Client: The target is a rubredoxin-like domain-containing protein from Eubacteriales, possibly just one domain of it: MLWKCSVCGYIYEGDAAPEKCPKCAVPEHKFSNLSEEAANKITDSTRTNDIHMELIKLAARMKRLAEEGMEINLDSTCYVTFKKAQEEAGIIKQRSKSEIADHAGKGKW

The starting minibinder is: MRSYRNRFKNYIEAILEDADDEEVKEAAKEMLKEVEKAKDDEEAQKLYEILKKFFLFYLLNFFLS

Predicted complex (target, then binder):
């Protein structure tokens, strides 16, 4: 069961609202129980959002490695391979960032 | 379910790997120190919820770079 602080938006998971908001210290009556629909949006999206964040991290690292390989420029075939890797990693990163931003605006986070 | 400490740590690391803005990186480094100091997963969850707004602000203002 999820509860939301009406003052700061803190999401608390429990059988009842907490005595005080752990973030802003407002009293229990400032919390409201999230509807089943709103709670499900958050819980159903959790693993998907975690995967997006992991992809952002991995793609950012791949992009930097590709950039290092391009800088070394051992030969033209390596350079082209790294340039393609840089481009693909950049797309992966930005697509996942876009999905997270969209989810945040829809209560899926 | 994965622990909040590990989830939040991974999110912070994603910011550190992705961000170009030094002020954003410094804020993320401070958050990483705080999550590492959390004594248990409940404390890590509180940190996650407290810092969630900063994280969302980063994503919503830095979606094309």
């Amino acid at each position: 069961m999820l509860w939301k602080c009406s003052v700061c938006g803190y999401i608390y998971e429990g059988d009842a609202a907490p005595e005080k908001c752990p973030k802003c210290a407002v009293p229990e009556h400032k919390f409201s129980n999230l509807s089943e629909e709103a709670a499900n949006k958050i819980t159903d999206s959790t693993r998907t959002n975690d995967i997006h964040m992991e992809l952002i991290k991995l793609a950012a690292r791949m992009k930097r490695l590709a950039e290092e390989g391009m800088e070394i420029n051992l030969d033209s075939t390596c350079y082209v391979t790294f340039k393609k890797a840089q481009e693909e990693a950049g797309i992966i990163k930005q697509r996942s960032k876009s999905e997270i931003a969209d989810h945040a605006g829809k209560g899926k986070w | 379910m994965r622990s909040y400490r590990n989830r939040f740590k991974n999110y912070i690391e994603a910011i550190l790997e992705d961000a170009d803005d030094e002020e954003v990186k410094e804020a993320a480094k401070e958050m990483l120190k705080e999550v590492e100091k959390a004594k248990d997963d409940e404390e890590a969850q509180k940190l996650y919820e407290i810092l969630k707004k900063f994280f969302l602000f980063y994503l919503l203002n830095f979606f094309l770079s």

Consultant: The structures and binding effects, however plausible, are all computed rather than measured.

Client: What happens if the binder takes K46I and S65N?

Consultant: The modelled interaction gets much weaker, so the starting design remains the incumbent. Binder Lys46 originally rests against target Pro22, while Ser65 only grazes target Lys93, Gln94 and Lys97. The mutant cannot be placed reliably, leaving no new contacts to read and no way to divide the blame.

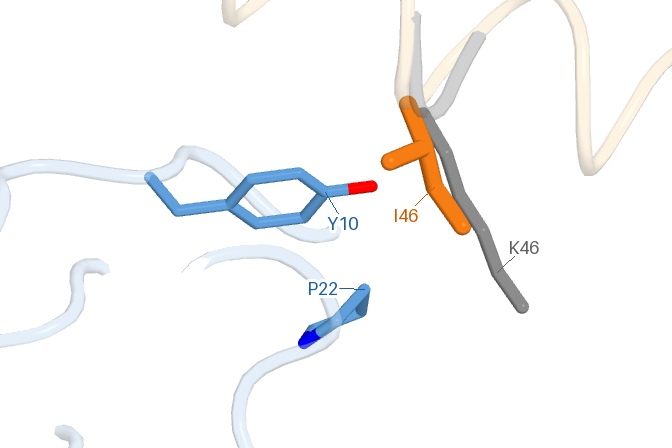
K46I overlaid on the earlier pose near target Tyr10 and Pro22, with the old side chain gray, the new one orange and target residues blue. Here and below, any dashes link polar atoms that lie close in one sampled model; the text goes by what most predictions agree on, which may be fewer bonds.

Client: What about E13D, K52L and L59D?

Consultant: Again the modelled interaction is far weaker, with no dependable pose. In the incumbent, Glu13 forms a salt bridge with target Lys57, Lys52 lies against target Trp109, and Leu59 meets target Lys97 and Ile100. A shorter acid at 13, a lost charge at 52 or a charge beside that isoleucine could each be costly.

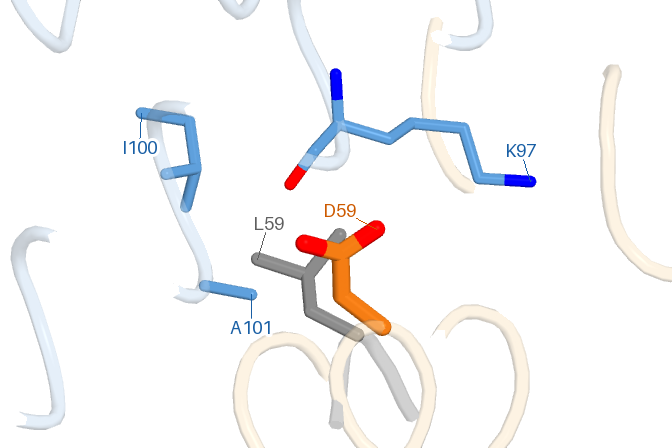
L59D superimposed on the earlier pose, with target Lys97, Ile100 and Ala101.

Client: And F54D with F63S?

Consultant: The modelled interaction strengthens, and this mutant becomes the incumbent. Phe63 only brushed target Lys97, and neither Phe54 nor the new residues hold a steady contact. Elsewhere, binder Ile50 gains packing with target Tyr10 and a backbone hydrogen bond with target Lys23, while some packing by binder Asp18 and Leu59 goes. Replacing little-used greasy rings with polar groups may help, but the explanation is indirect.

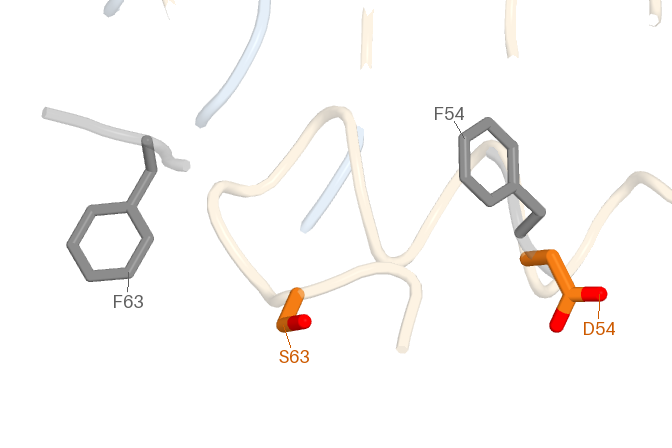
F54D and F63S, with the old binder laid onto the new pose and no target residue near enough to draw.

Client: How do E13V and A14I fare?

Consultant: They weaken the modelled interaction greatly, and no convincing pose emerges. Both original residues, on the binder's first helix, touch target Lys57. Valine cannot keep the salt bridge, and isoleucine may crowd a space that suits alanine. Both are also branched near the backbone, which helices tend to disfavor.

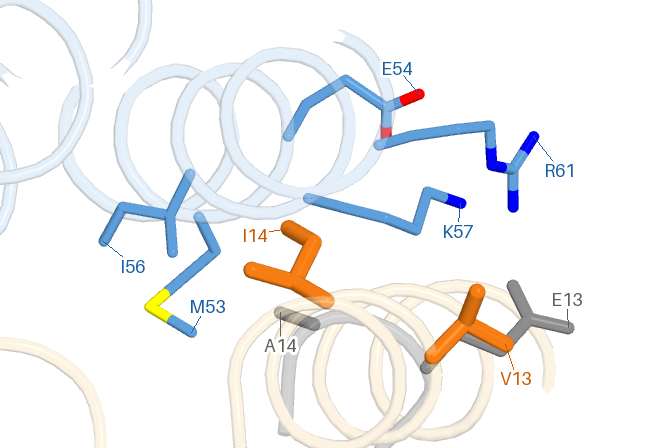
E13V and A14I overlaid on the earlier pose, with target Met53, Glu54, Ile56, Lys57 and Arg61.

Client: Suppose we make D18N and L60I.

Consultant: The modelled interaction becomes much weaker, and the binder's placement is uncertain. Its Asp18 pairs with both Lys93 and Lys97 of the target, salt bridges that neutral asparagine cannot make. That seems a likely cost, although reshaping Leu60, which touches target Ala101, may contribute.

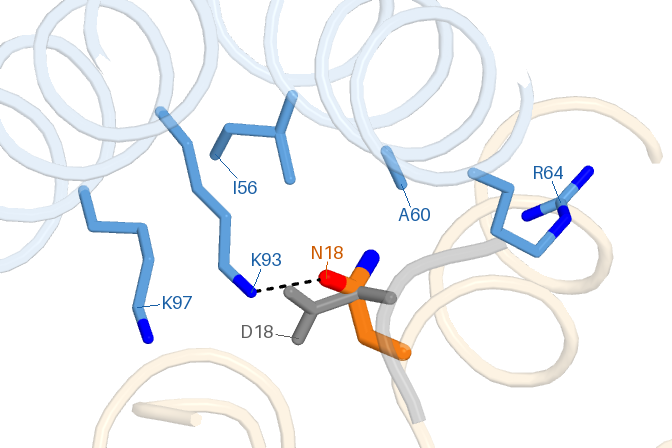
D18N with target Ile56, Ala60, Arg64, Lys93 and Lys97.

Client: What do E17N, A19R and K53Y do?

Consultant: Together they leave the modelled interaction far weaker, without a trustworthy pose. Binder Glu17 has a salt bridge with target Arg61, and both it and Ala19 make backbone hydrogen bonds with target Arg64. Removing an acid and adding an arginine there could bring repulsion. Binder Lys53 only skims target Cys8 and Gly9, and the tyrosine's effect is unknown.

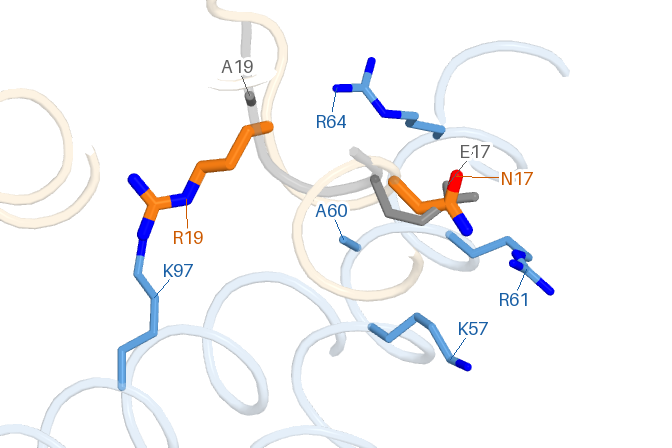
E17N and A19R set onto the earlier pose, with target Lys57, Ala60, Arg61, Arg64 and Lys97.

Client: And R7E with F55M?

Consultant: A much weaker modelled interaction results, again with no reliable placement. Binder Arg7 forms a salt bridge with target Asp50, so glutamate would set acid against acid. Phe55 has no steady contact in this incumbent, but its replacement cannot be ruled out as a cause.

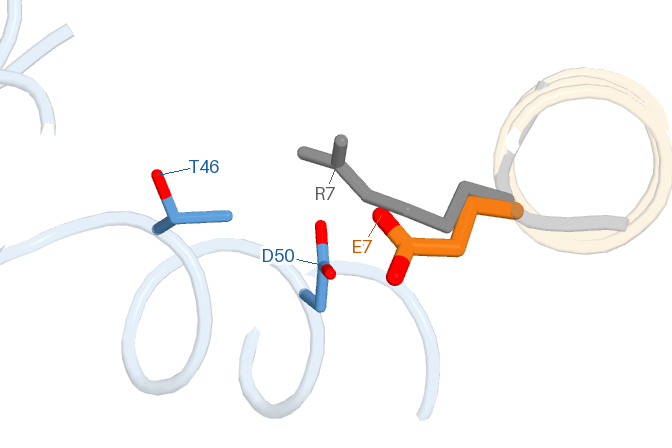
R7E overlaid on the earlier pose, with target Thr46 and Asp50.

Client: What does E49Q do alone?

Consultant: It makes the modelled interaction stronger and is carried forward. On the binder's third helix, Glu49 lay against target Tyr10. Glutamine keeps that contact, also touches target Ile11 and hydrogen-bonds to its backbone. An amide can donate a hydrogen bond where a charged carboxylate cannot, which may suit this strand.

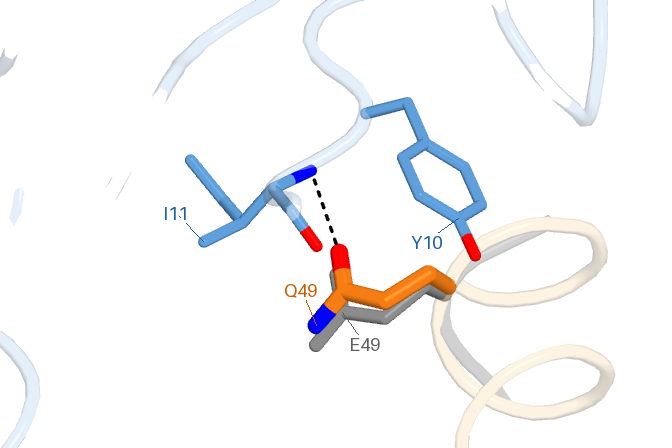
E49Q with target Tyr10 and Ile11.

Client: Next, E13Y and L59M?

Consultant: The modelled interaction weakens, and the incumbent stays. Binder Tyr13 hardly reaches target Lys57, so the salt bridge is gone. Met59 touches target Ile56 and Lys97 as well as the Met53 that leucine met. The lost charge pair is the likelier cause, though the mutations are not separated.

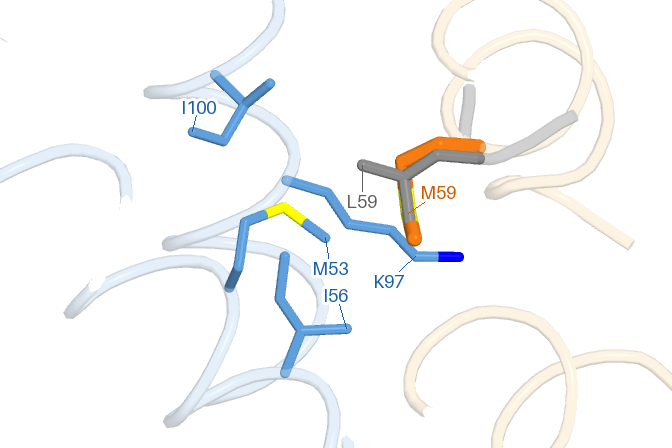
L59M with target Met53, Ile56, Lys97 and Ile100.

Client: What about R2P, N10V and K53I?

Consultant: This trio gives a stronger modelled interaction and a new incumbent. Pro2 removes a positive charge near target Arg47. Binder Val10 trades hydrogen bonds with target Glu54 and Lys57 for packing against target Met53 and Glu54. Binder Ile53 gives up a hydrogen bond to the backbone of target Cys8 and nestles among target Cys8, Gly9, Tyr10 and Lys23. Less repulsion and more nonpolar contact could both help, even though binder Gln49 loses its hold on target Ile11.

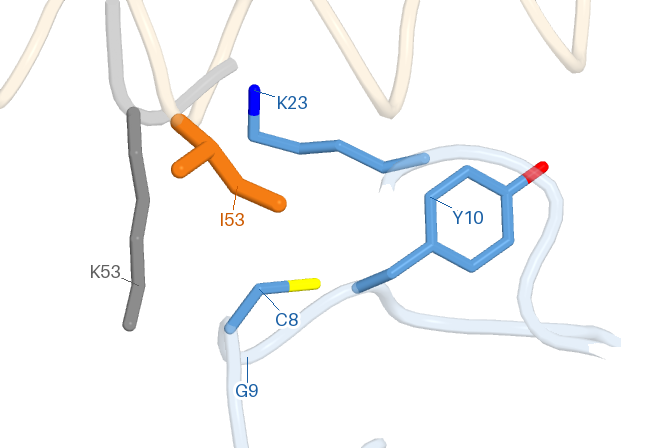
K53I with target Cys8, Gly9, Tyr10 and Lys23.

Client: And Y11F by itself?

Consultant: The modelled interaction gets weaker, so tyrosine stays. The binder's ring still meets target Met53 and Trp109, but without its hydroxyl it loses the hydrogen bond to target Asp50. Binder Tyr48 loses its bond to that aspartate too, suggesting that the hydroxyl supports a small polar network.

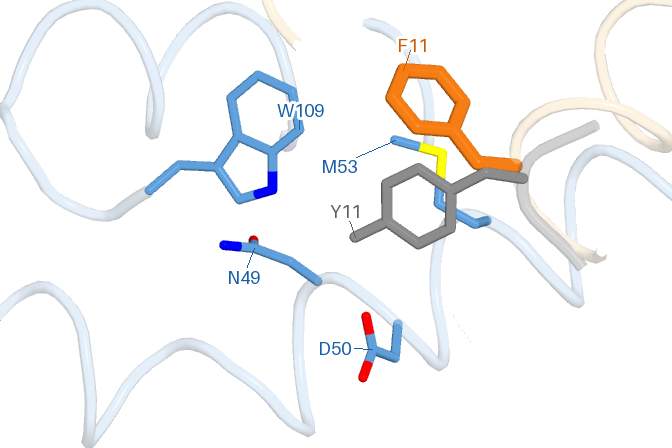
Y11F with target Asn49, Asp50, Met53 and Trp109.

Client: What does F55Y do?

Consultant: The modelled interaction is about unchanged, and the incumbent is kept. Binder Phe55 now sits against target Met53, Ile100 and Trp109. Tyrosine keeps the methionine and tryptophan contacts but loses the isoleucine. Its hydroxyl finds no partner on the target and seems merely tolerated.

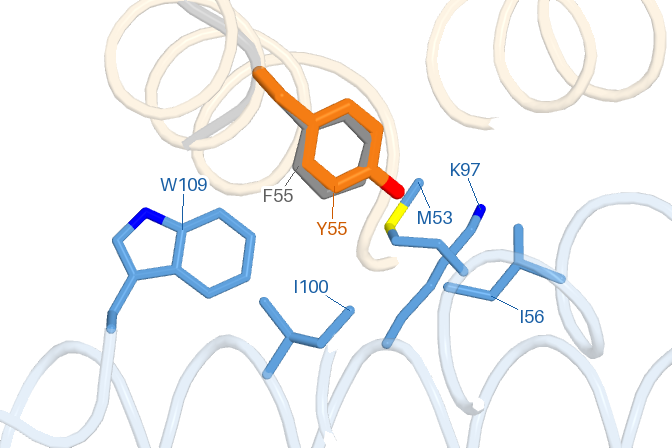
F55Y with target Met53, Ile56, Lys97, Ile100 and Trp109.

Client: How about Q45K and S65N?

Consultant: With these the modelled interaction grows stronger, and both carry forward. Binder Gln45 scarcely reached target Glu13, whereas lysine forms a salt bridge with it. At the binder's tip, Ser65 grazed target Gln94 and asparagine makes no lasting contact. The new charge pair is the natural explanation, though it is not tested alone.

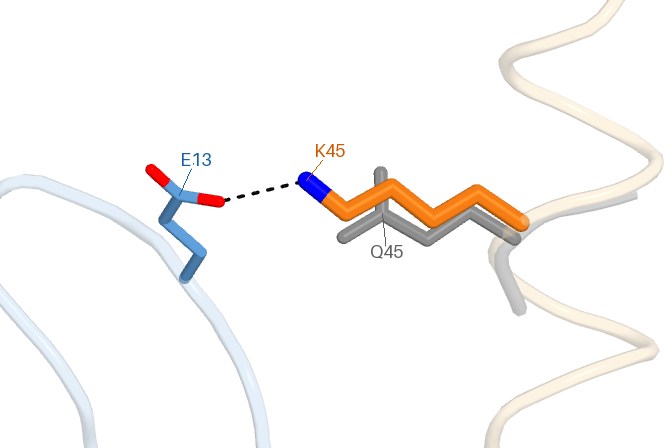
Q45K with target Glu13.

Client: And K52E?

Consultant: That mutation weakens the modelled interaction sharply, and Lys52 stays. The lysine lies along target Trp109 and shares a backbone hydrogen bond with it, while glutamate only brushes it. A long, positive side chain probably suits the aromatic ring better than an acid does. Binder Lys45 also loses its salt bridge, and binder Tyr48 its hydrogen bond.

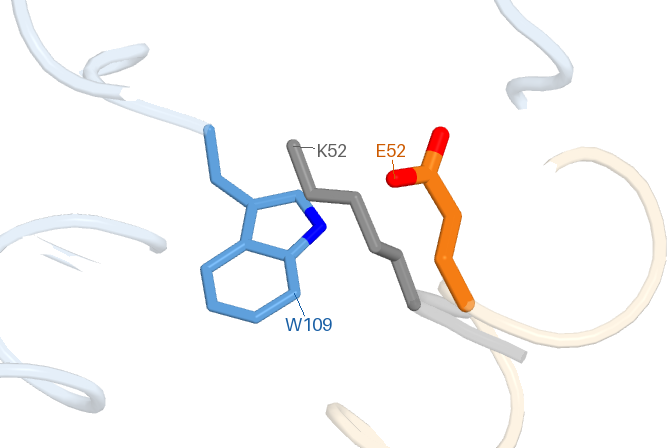
K52E with target Trp109.

Client: What happens with L59V and N61D?

Consultant: The modelled interaction is much weaker, so neither is kept. Binder Leu59 reaches target Lys97, Ile100 and Ala101, and the shorter valine misses the alanine. Binder Ser63 and Leu64 also lose contacts with target Lys97. Position 61 has no steady target contact either way, so any effect there is probably indirect.

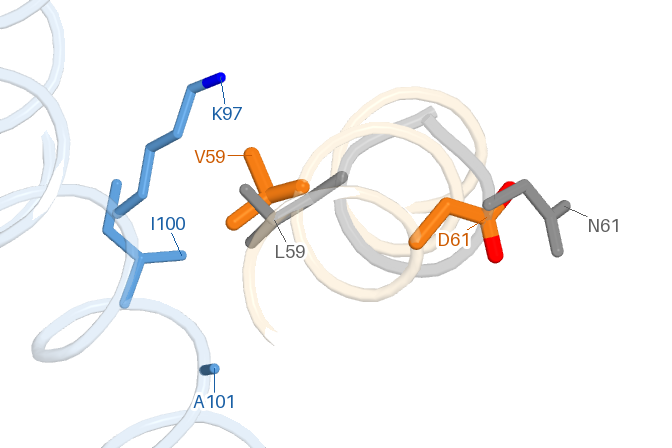
L59V and N61D, with target Lys97, Ile100 and Ala101.

Client: What about I53Q?

Consultant: A weaker modelled interaction follows, and isoleucine stays. Glutamine hydrogen-bonds to the backbone of target Gly9 and still touches that residue, but gives up target Cys8, Tyr10 and Lys23. Broad nonpolar contact appears to be worth more here than the hydrogen bond.

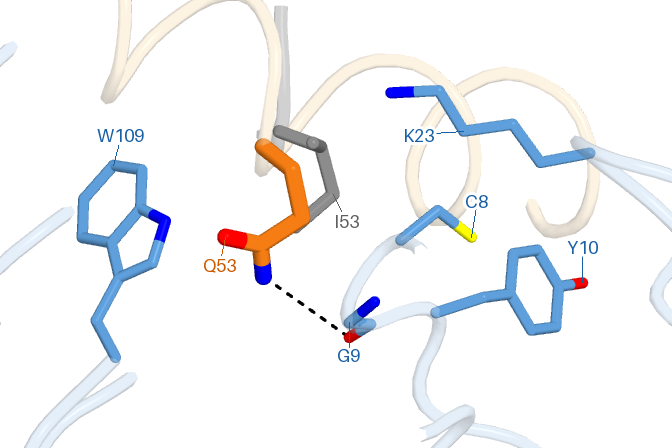
I53Q with target Cys8, Gly9, Tyr10, Lys23 and Trp109.

Client: And Y11F together with D41E and K46I?

Consultant: The modelled interaction comes out weaker, leaving the incumbent in place. Binder Phe11 again lacks the bond to target Asp50, which could be explanation enough. Ile46 only skims target Tyr10 and Pro22, where lysine rested against the proline. Neither acid at binder position 41 engages the target steadily.

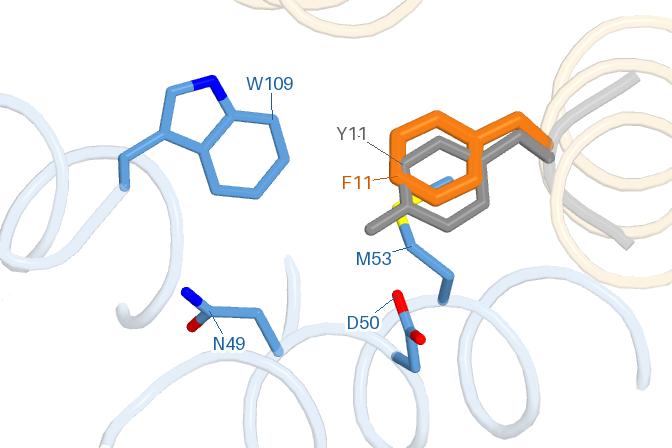
Y11F with target Asn49, Asp50, Met53 and Trp109.

Client: What does V10Y do?

Consultant: It makes the modelled interaction far weaker and is dropped. Binder Val10 fits against target Met53 and Glu54, but tyrosine keeps only the glutamate. Binder Glu17 also loses contact with target Ala60. The large ring may fit poorly and disturb how the first helix sits.

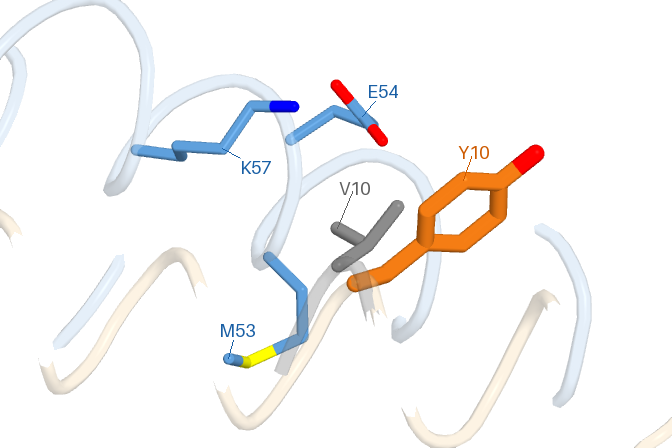
V10Y with target Met53, Glu54 and Lys57.

Client: And Y11F with N61D?

Consultant: The modelled interaction weakens greatly, and the incumbent stands. Binder positions 11 and 48 lose their hydrogen bonds to target Asp50, and binder Lys52 loses its bond with target Trp109. The drop exceeds that of Y11F alone on an earlier incumbent, so Asp61 may add a penalty, though it has no steady contact to explain one.

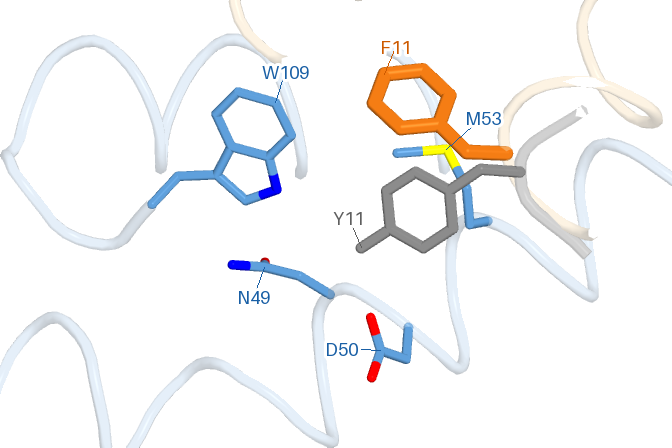
Y11F beside target Asn49, Asp50, Met53 and Trp109.

Client: Which design is best overall?

Consultant: The one carrying R2P, N10V, Q45K, E49Q, K53I, F54D, F63S and S65N. Its modelled interaction is far stronger than the starting design's, and its interface is predicted with confidence: MPSYRNRFKVYIEAILEDADDEEVKEAAKEMLKEVEKAKDDEEAKKLYQILKIDFLFYLLNFSLN

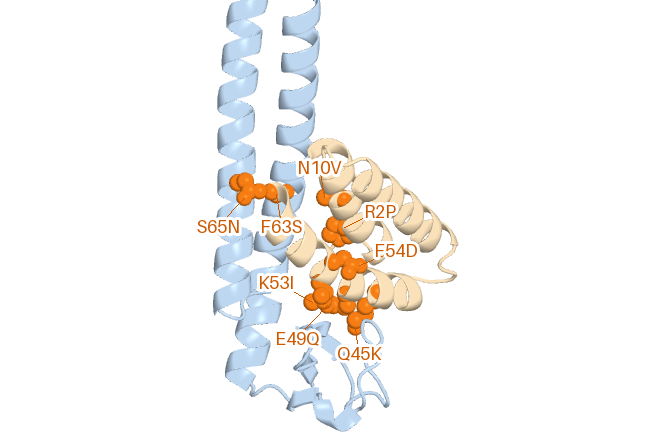
The final complex, with the target pale blue, the binder pale orange and side chains that differ from the start as orange spheres.

Client: So what does this target want from a binder?

Consultant: The predictions favor nonpolar packing bordered by matched charges. On the binder's first helix, that means compact Val10 and Ala14 against the target's helix around Met53 and Lys57, and Tyr11 with its hydroxyl on target Asp50. Binder Arg7 pairs with that aspartate too, while acids at 13 and 18 meet target Lys57, Lys93 and Lys97.

On the third helix, they favor neutral Gln49 and nonpolar Ile53 against the target's strand around Tyr10, Lys45 facing target Glu13, and Lys52 along target Trp109. Either phenylalanine or tyrosine serves at 55, and Leu59 covers target Ile100 and Ala101. Binder Asp54 ends up paired with target Lys23.

They argue against a large ring at binder position 10, removing the hydroxyl at 11, an acid at 52 and glutamine at 53. Changing the charged residues at 7, 13, 17 or 18, replacing Leu59 or putting aspartate at 61 also looks risky, though that evidence comes only from combined mutations.